Target, a bacterial universal stress protein: MYRHLLVPTDGSARADAMVGRAMAFASRIGARVTGLHVLPEYHVLTYRLTSLQDTKGNFTAEAARHADTFLAALSQTAAQAGVPCDTVTATDDHPWQAIIACAQQRECDLIVMSSHGKRGLQALLIGSETHKVLTHSTIPVLVFR

Starting design, a 63-residue minibinder: MSEEERAIRRLMRALRRARERGDARRTGAVLAALVALILEDDIDVEYETRPGNGVPVYAYERR

Modelled complex:
């Protein structure tokens, strides 16, 4: 039986809907959840625009605040469903890598994701991050479309 | 206990047995039935087993 689900969120309405479905499922099977948000790495690709501010410190602090918001919403959904839940923030330019690494590190036995795909338009409509997780994961993946 | 709760418990036992046997096709079918019952959705299931490690990947689509 699945006991520990990894549930990544990007803070979108689609992710929030998926989180709700994942928590309902986790509640009925008696599983716990780790919620994950992945932040991008700070890049200096726009150094011409950094003339007046400490851009690395500001970017990092702002990104962390956004992650806290998304993960607080996820934690509230978990609490409402009676699901034990921890949250994790990771930093990676490739969210699929962080998702797989977090699932392994936290010993999750199922990854739950959403996809933009409609029925019958599989490969063309699967988001690139979901597709990468499906291709590279050693852990089973449950995808809600 | 309700009929729904009995059905969920039966599906959970079937899911555990299918996983223990390594029966990826049955695991996917039982998991889809369990998800559909819990979420009250009509869904289709896609799955694949990756070459080399046999780890199943299950994708569910709401109809």
């Amino acid at each position: 039986m699945y006991r520990h689900l990894l549930v990544p969120t990007d803070g979108s309405a689609r992710a929030d809907a998926m989180v709700g479905r994942a928590m309902a499922f986790a509640s009925r099977i008696g599983a716990r959840v780790t919620g994950l948000h992945v932040l991008p790495e700070y890049h200096v690709l726009t150094y011409r625009l950094t003339s007046l501010q400490d851009t690395k410190g500001n970017f990092t602090a702002e990104a962390a605040r956004h992650a806290d918001t998304f993960l607080a919403a996820l934690s509230q959904t978990a609490a409402q469903a009676g699901v034990p839940c921890d949250t994790v923030t990771a930093t990676d330019d490739h969210p699929w890598q962080a998702i797989i690494a977090c699932a392994q590190q936290r010993e999750c036995d199922l990854i739950v994701m959403s996809s933009h795909g409609k029925r019958g338009l599989q490969a063309l409509l699967i988001g690139s991050e979901t597709h990468k997780v499906l291709t590279h994961s050693t852990i089973p993946v449950l995808v809600f479309r | 206990m309700s009929e729904e709760e009995r059905a969920i418990r039966r599906l959970m036992r079937a899911l555990r047995r299918a996983r223990e046997r390594g029966d990826a096709r049955r695991t996917g079918a039982v998991l889809a039935a369990l998800v559909a019952l819990i979420l009250e959705d009509d869904i289709d299931v896609e799955y694949e087993t990756r070459p080399g490690n046999g780890v199943p990947v299950y994708a569910y689509e709401r109809r």

The site includes the target's Met1 and Tyr2, a helix bearing Phe25, Arg28 and Ile29, and the stretch from Leu134 to Arg145, which contains a strand. The binder meets it with two helices and two strands. All structures and binding effects here are computed, not measured. Each mutant is compared with the parent sequence, the best design up to that point.

What does L34W+R50D do? Binder Leu34 rests on target Phe25, while binder Arg50 hydrogen-bonds to the target backbone at Thr135 and His136.

Result: A large predicted loss, with no reliable bound arrangement. Tryptophan may crowd the interface, or aspartate may forfeit the hydrogen bonds.

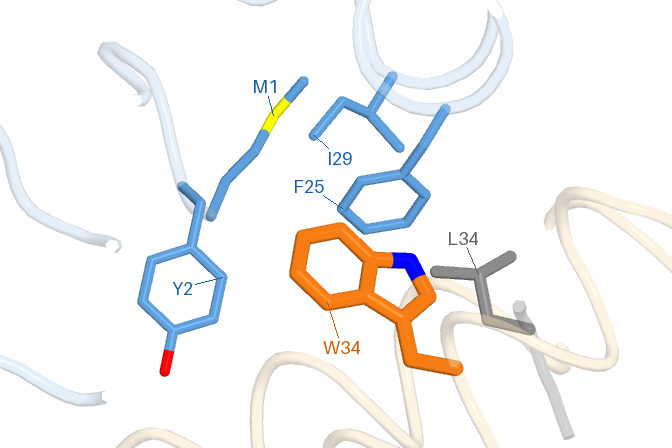
L34W, old side chain gray and new orange, with target Met1, Tyr2, Phe25 and Ile29 in blue. Each close-up shows one of several predicted models, with close polar atoms joined by dashes; only those that persist from model to model count as bonds in the text.

Does N53D matter, given that binder Asn53 only grazes target Thr138?

Result: Predicted affinity is about the same. The aspartate finds no lasting partner, suggesting a peripheral position, and the parent sequence stays.

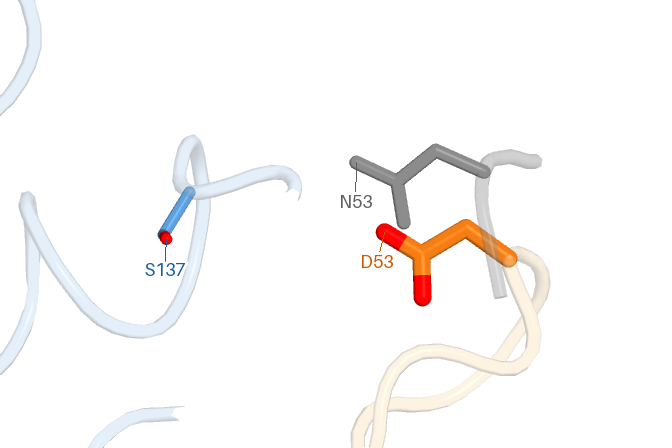
N53D near target Ser137, with the old binder overlaid on the new pose.

What about E46D+V57A+R63Q? Of these binder residues, only Val57 brushes the target, at Leu134 and Val141.

Result: The calculation strongly disfavors this mutant and cannot place it confidently. The sparse original contacts do not explain why.

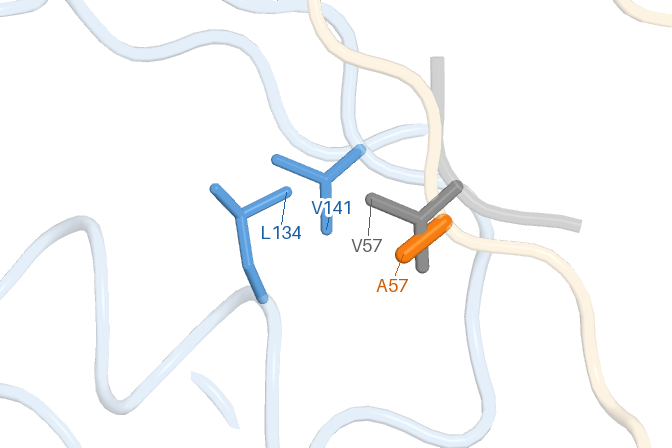
V57A with target Leu134 and Val141.

How does L34Y fare on its own, replacing the binder leucine against target Phe25?

Result: Predicted affinity falls sharply, and no dependable complex emerges. Together with the tryptophan mutant, this suggests little room for a large ring.

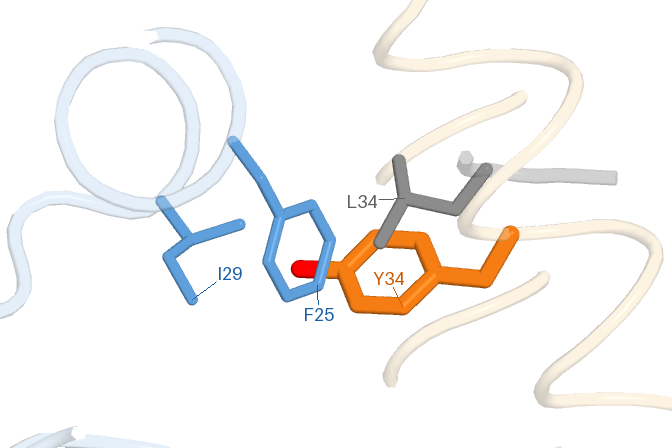
L34Y with target Phe25 and Ile29.

What follows from E61P, where binder Glu61 scarcely reaches target Arg145?

Result: A predicted gain, and the mutation is kept. Proline now sits against target Arg145, and its rigid ring may steady this end of the binder's second strand.

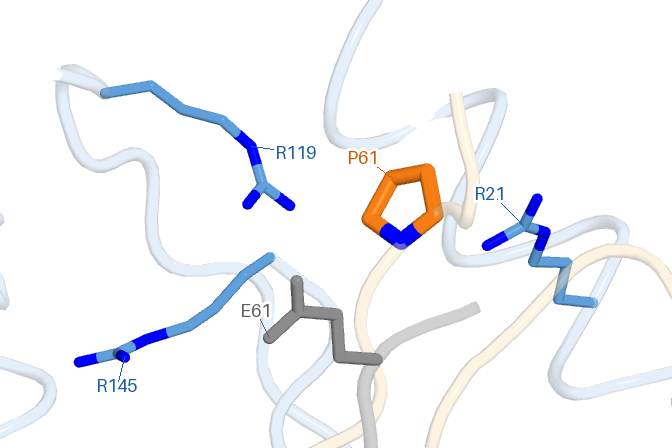
E61P with target Arg21, Arg119 and Arg145, the old binder overlaid on the new pose.

How does G54S+Y60T compare? Binder Gly54 shares a backbone hydrogen bond with target Ser137, and binder Tyr60 leans on target Arg145.

Result: The pair is predicted to strengthen binding and is carried forward. Both contacts survive, and serine adds a hydrogen bond to the backbone of target Leu134. That may help, though neither mutation is tested alone.

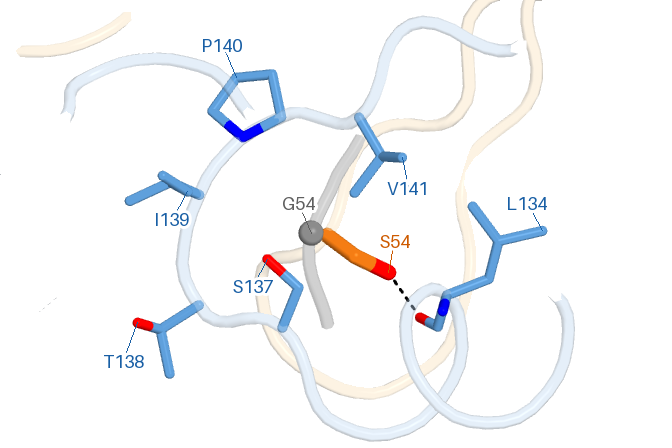
G54S with target Leu134, Ser137 and their neighbors.

What happens with L31Y+L34E? Binder Leu31 now skims target Phe25, Leu110 and Pro140, while binder Leu34 presses on target Phe25 and Ile29.

Result: This is expected to be a much weaker binder, with no trustworthy pose. Burying glutamate against nonpolar side chains is probably costly, and tyrosine may add crowding.

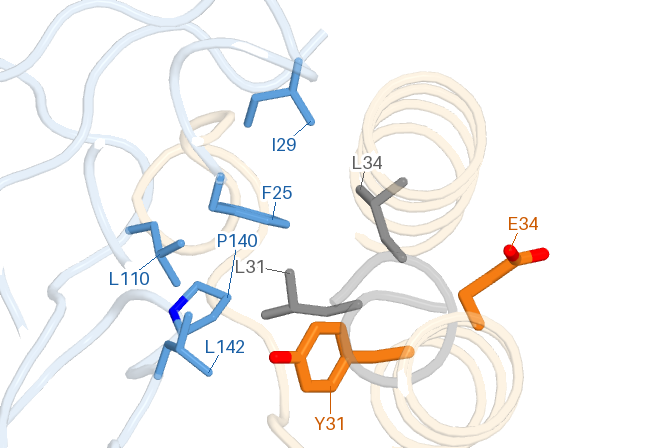
L31Y+L34E overlaid on the earlier pose, with target Phe25, Ile29, Leu110, Pro140 and Leu142.

And L39P+E46H? Binder Leu39 touches target Phe144, and binder Glu46 now forms a salt bridge with target Arg145.

Result: Predicted affinity falls steeply, leaving the binder's placement uncertain. Proline lacks the backbone hydrogen a helix needs and may distort the second helix, while histidine would give up the charge pairing.

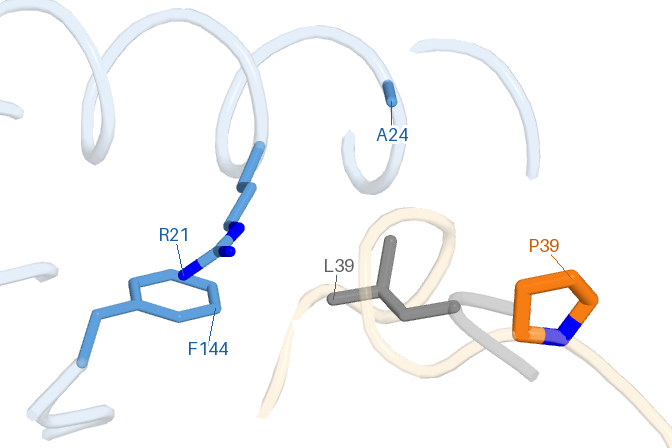
L39P overlaid on the earlier pose, with target Arg21, Ala24 and Phe144.

What does M12Q+S54R+P56A change? Binder Met12 contacts target Ile29, binder Ser54 bonds to the target backbone at Leu134 and Ser137, and binder Pro56 rests on target Leu134.

Result: The calculation favors this mutant, which becomes the parent sequence. Glutamine hydrogen-bonds to the target backbone at Ile29, and arginine does so at Thr135 and Ser137, while alanine makes only faint contact. Long polar side chains may suit these backbone groups, but the credit cannot be divided.

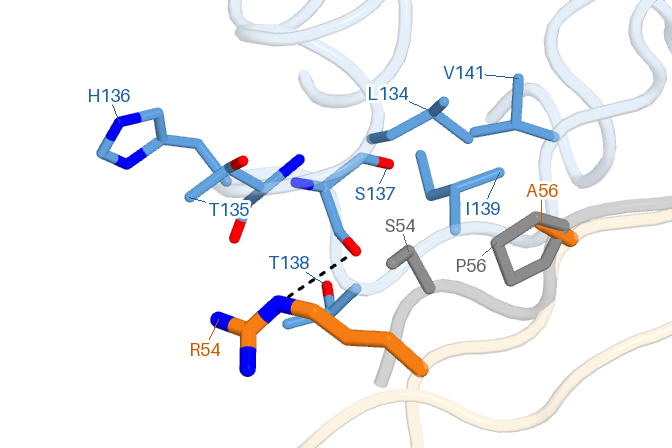
S54R+P56A with target Leu134 through Ile139 and Val141.

Where does E5D+I38Q+R63D lead? Binder Ile38 lies against target Phe25 and Arg28, binder Glu5 grazes that arginine, and binder Arg63 has no regular partner.

Result: A predicted loss. Glutamine keeps isoleucine's neighbors and adds target Ile29, but binder Leu39 leaves target Phe144. A polar amide may cover this oily patch less well.

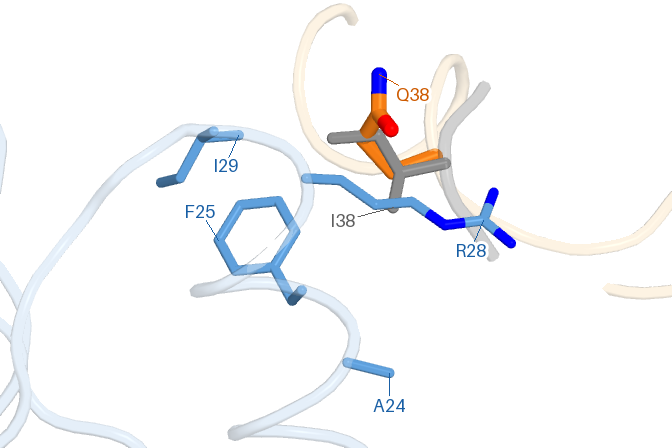
I38Q with target Ala24, Phe25, Arg28 and Ile29.

How about L15K+R19K+E46Q? Binder Arg19 bonds to the backbone of target Asp109 and touches target Pro140. Binder Leu15 now lacks a steady contact, and binder Glu46 only skims target Arg145.

Result: These mutations are predicted to weaken binding. Binder Lys15 reaches target Met1 and Tyr2, but binder Lys19 holds nothing, perhaps because lysine cannot reproduce arginine's bonding geometry.

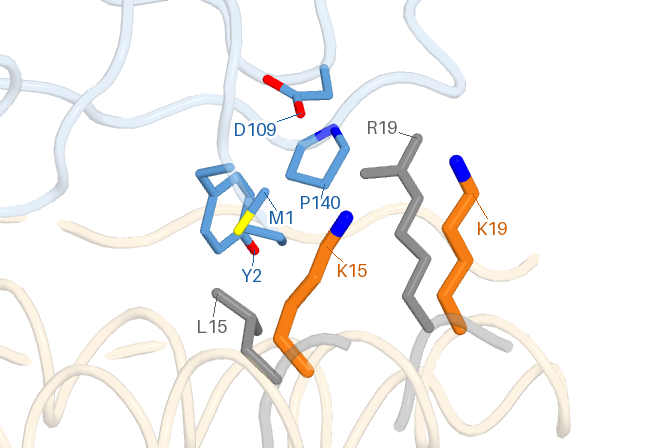
L15K+R19K with target Met1, Tyr2, Asp109 and Pro140.

What comes of R16Q+T27Y, where binder Arg16 touches target Met1 and binder Thr27 has no lasting contact?

Result: Predicted affinity holds level, so neither is kept. Glutamine retains the contact and tyrosine reaches target Pro140, but binder Arg19 and Arg54 lose hydrogen bonding to the target backbone, possibly offsetting the added packing.

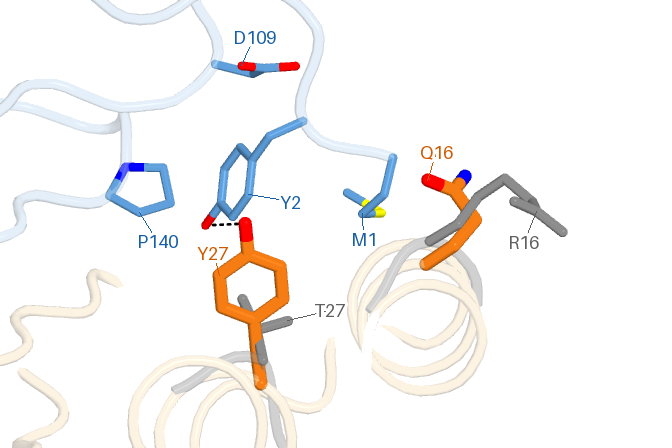
R16Q+T27Y with target Met1, Tyr2, Asp109 and Pro140.

Does L15A+R63Q matter, when neither binder residue steadily touches the target?

Result: Predicted affinity rises, and both mutations are adopted. Binder Ala15 and Leu31 settle on target Tyr2, and binder Gln12 bonds to the backbone of target Met1. Binder Gln63 stays free. A smaller side chain at 15 may let the helix sit closer, though no mutant isolates it.

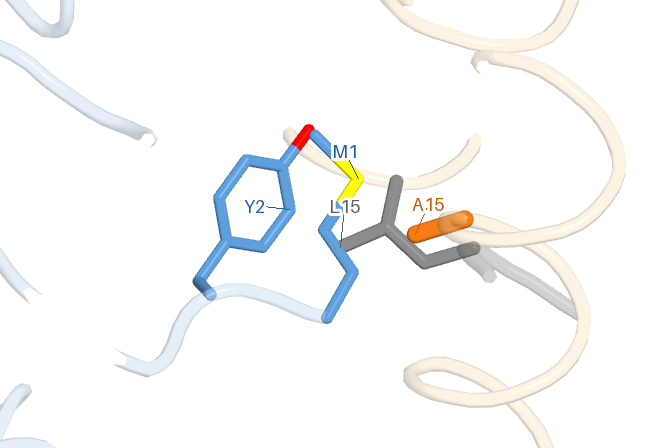
L15A with target Met1 and Tyr2.

What does Q12M+V57A+Q63R do? Binder Gln12 bonds to the target backbone at Met1 and Ile29. Binder Val57 now pairs with the target strand at Val141 and Val143 and touches its Leu142, while binder Gln63 has no partner.

Result: Essentially no predicted change, and the parent sequence stands. Methionine trades hydrogen bonds for packing on target Ile29. Alanine preserves the strand pairing, which presumably depends little on this side chain.

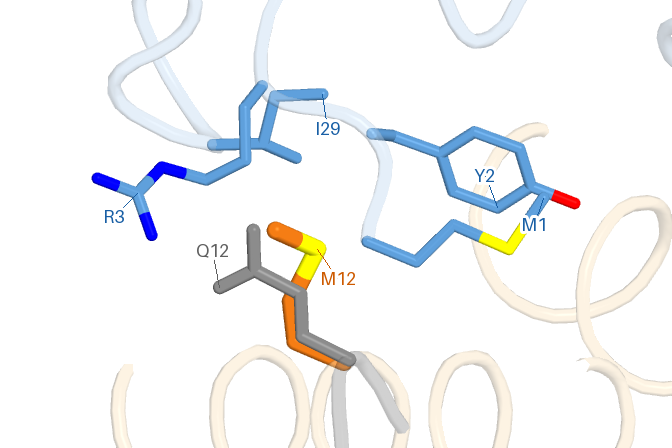
Q12M with target Met1, Tyr2, Arg3 and Ile29.

How does Q12L+V57A fare, starting from those same contacts?

Result: The calculation finds little difference, and the mutant is set aside. Leucine rests on target Ile29 and the strand pairing persists. Nonpolar contact at binder position 12 may compensate for the lost hydrogen bonds.

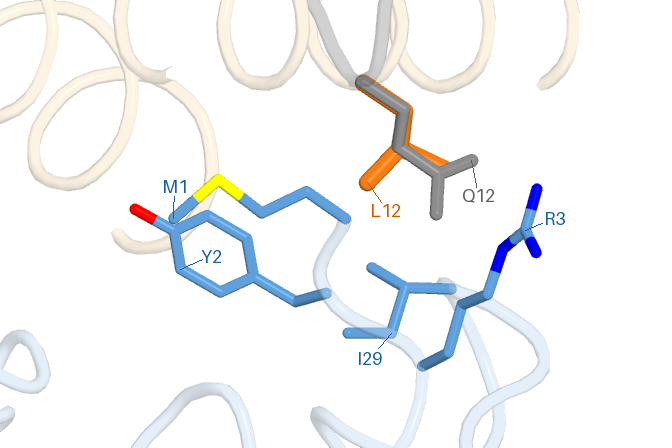
Q12L with target Met1, Tyr2, Arg3 and Ile29.

What about E4R+R54K? Binder Glu4 forms a salt bridge with target Arg28, and binder Arg54 bonds to the target backbone at Thr135 and Ser137.

Result: Predicted binding is much the same, and neither is adopted. The new arginine faces a like charge, and lysine lies along target Thr135 to Ser137 without those bonds. Competition from water may make these polar interactions worth little.

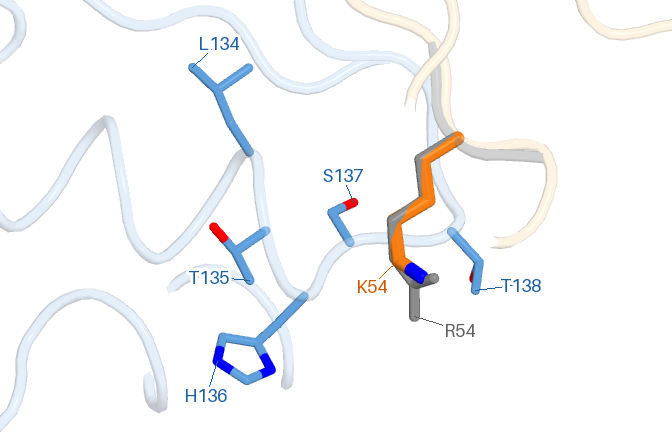
R54K with target Leu134 through Thr138.

What is the effect of R50M, where binder Arg50 touches target Leu134 and bonds to its backbone?

Result: Expected affinity is about unchanged, so arginine stays. Methionine keeps only the packing, suggesting that the hydrogen bond is dispensable here.

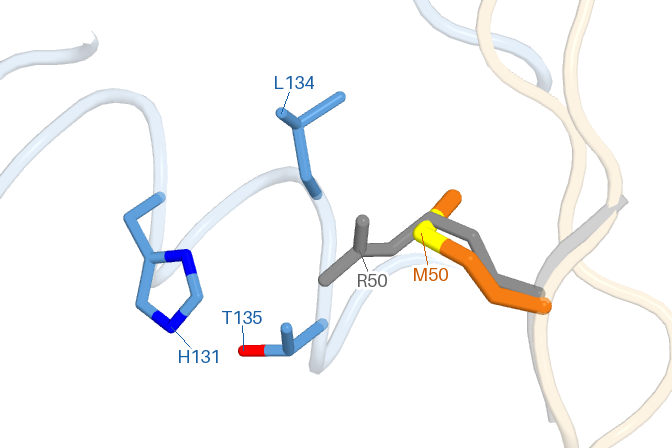
R50M with target His131, Leu134 and Thr135.

What follows from E4D+I8L+L31Q? Binder Glu4 pairs with target Arg28, binder Ile8 touches target Ile29, and binder Leu31 nestles against target Tyr2 and Leu110.

Result: A large predicted loss. Aspartate and leucine hardly reach the target. Glutamine hydrogen-bonds to target Tyr2 but leaves target Leu110, and binder Leu34 comes off target Phe25. Since losing the salt bridge was tolerated earlier, disturbed nonpolar packing seems the likelier cause.

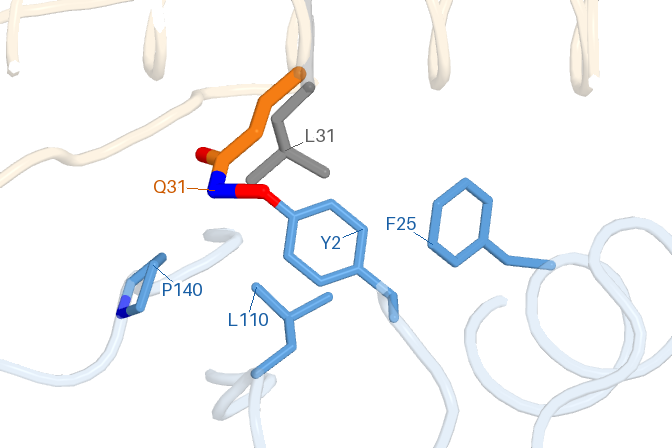
L31Q with target Tyr2, Phe25, Leu110 and Pro140.

How does E4K+R50K+Y58E compare? Binder Glu4 and Arg50 engage target Arg28 and Leu134 respectively, and binder Tyr58 lies on target Val143 and Arg145.

Result: There is no clear predicted gain or loss, and the parent sequence remains. Binder Lys4 faces a like charge and binder Lys50 loses contact, while binder Glu58 forms a salt bridge with target Arg145. These effects may cancel, or each may be small.

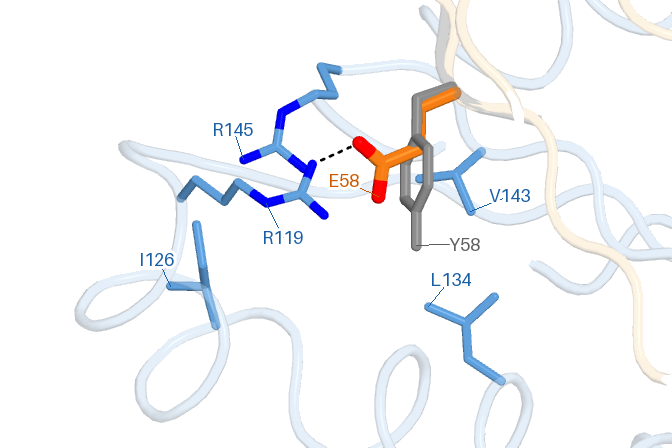
Y58E with target Arg119, Ile126, Leu134, Val143 and Arg145.

The best design overall carries M12Q+L15A+G54R+P56A+Y60T+E61P+R63Q and is expected to be a much stronger binder than the start.

Its sequence: MSEEERAIRRLQRAARRARERGDARRTGAVLAALVALILEDDIDVEYETRPGNRVAVYATPRQ

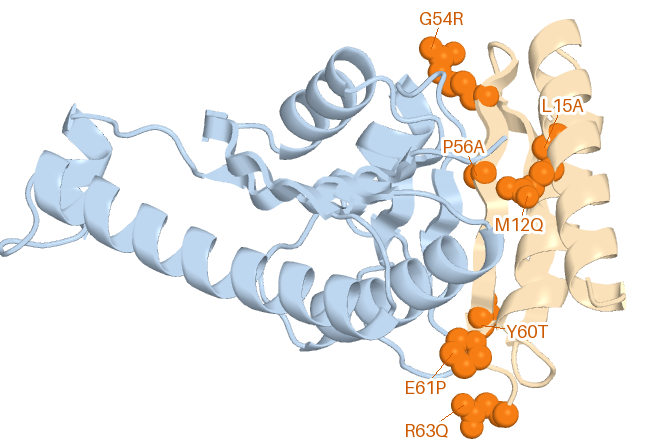
The final complex, target pale blue and binder pale orange, with side chains that differ from the start as orange spheres.

For this target, the predictions favor a nonpolar helix face beside a paired strand. Binder Leu31, Leu34, Val35, Ile38 and Leu39 cover target Tyr2, Phe25, Leu110, Leu142 and Phe144, and appear best kept aliphatic and moderate in size. Binder Val55, Val57 and Ala59 join the target backbone at Val141, Val143 and Arg145, with proline favored just beyond them at 61.

Around this core, the favored combinations give the binder a small residue at 15, arginine at 19, and a long basic side chain at 54. Binder position 12 accepts glutamine, methionine or leucine, and positions 4, 50 and 58 tolerate some change. The predictions argue against large rings at binder position 34 and, less certainly because the mutations came in groups, against polar or charged residues at 31, 34 and 38 and proline within the second helix.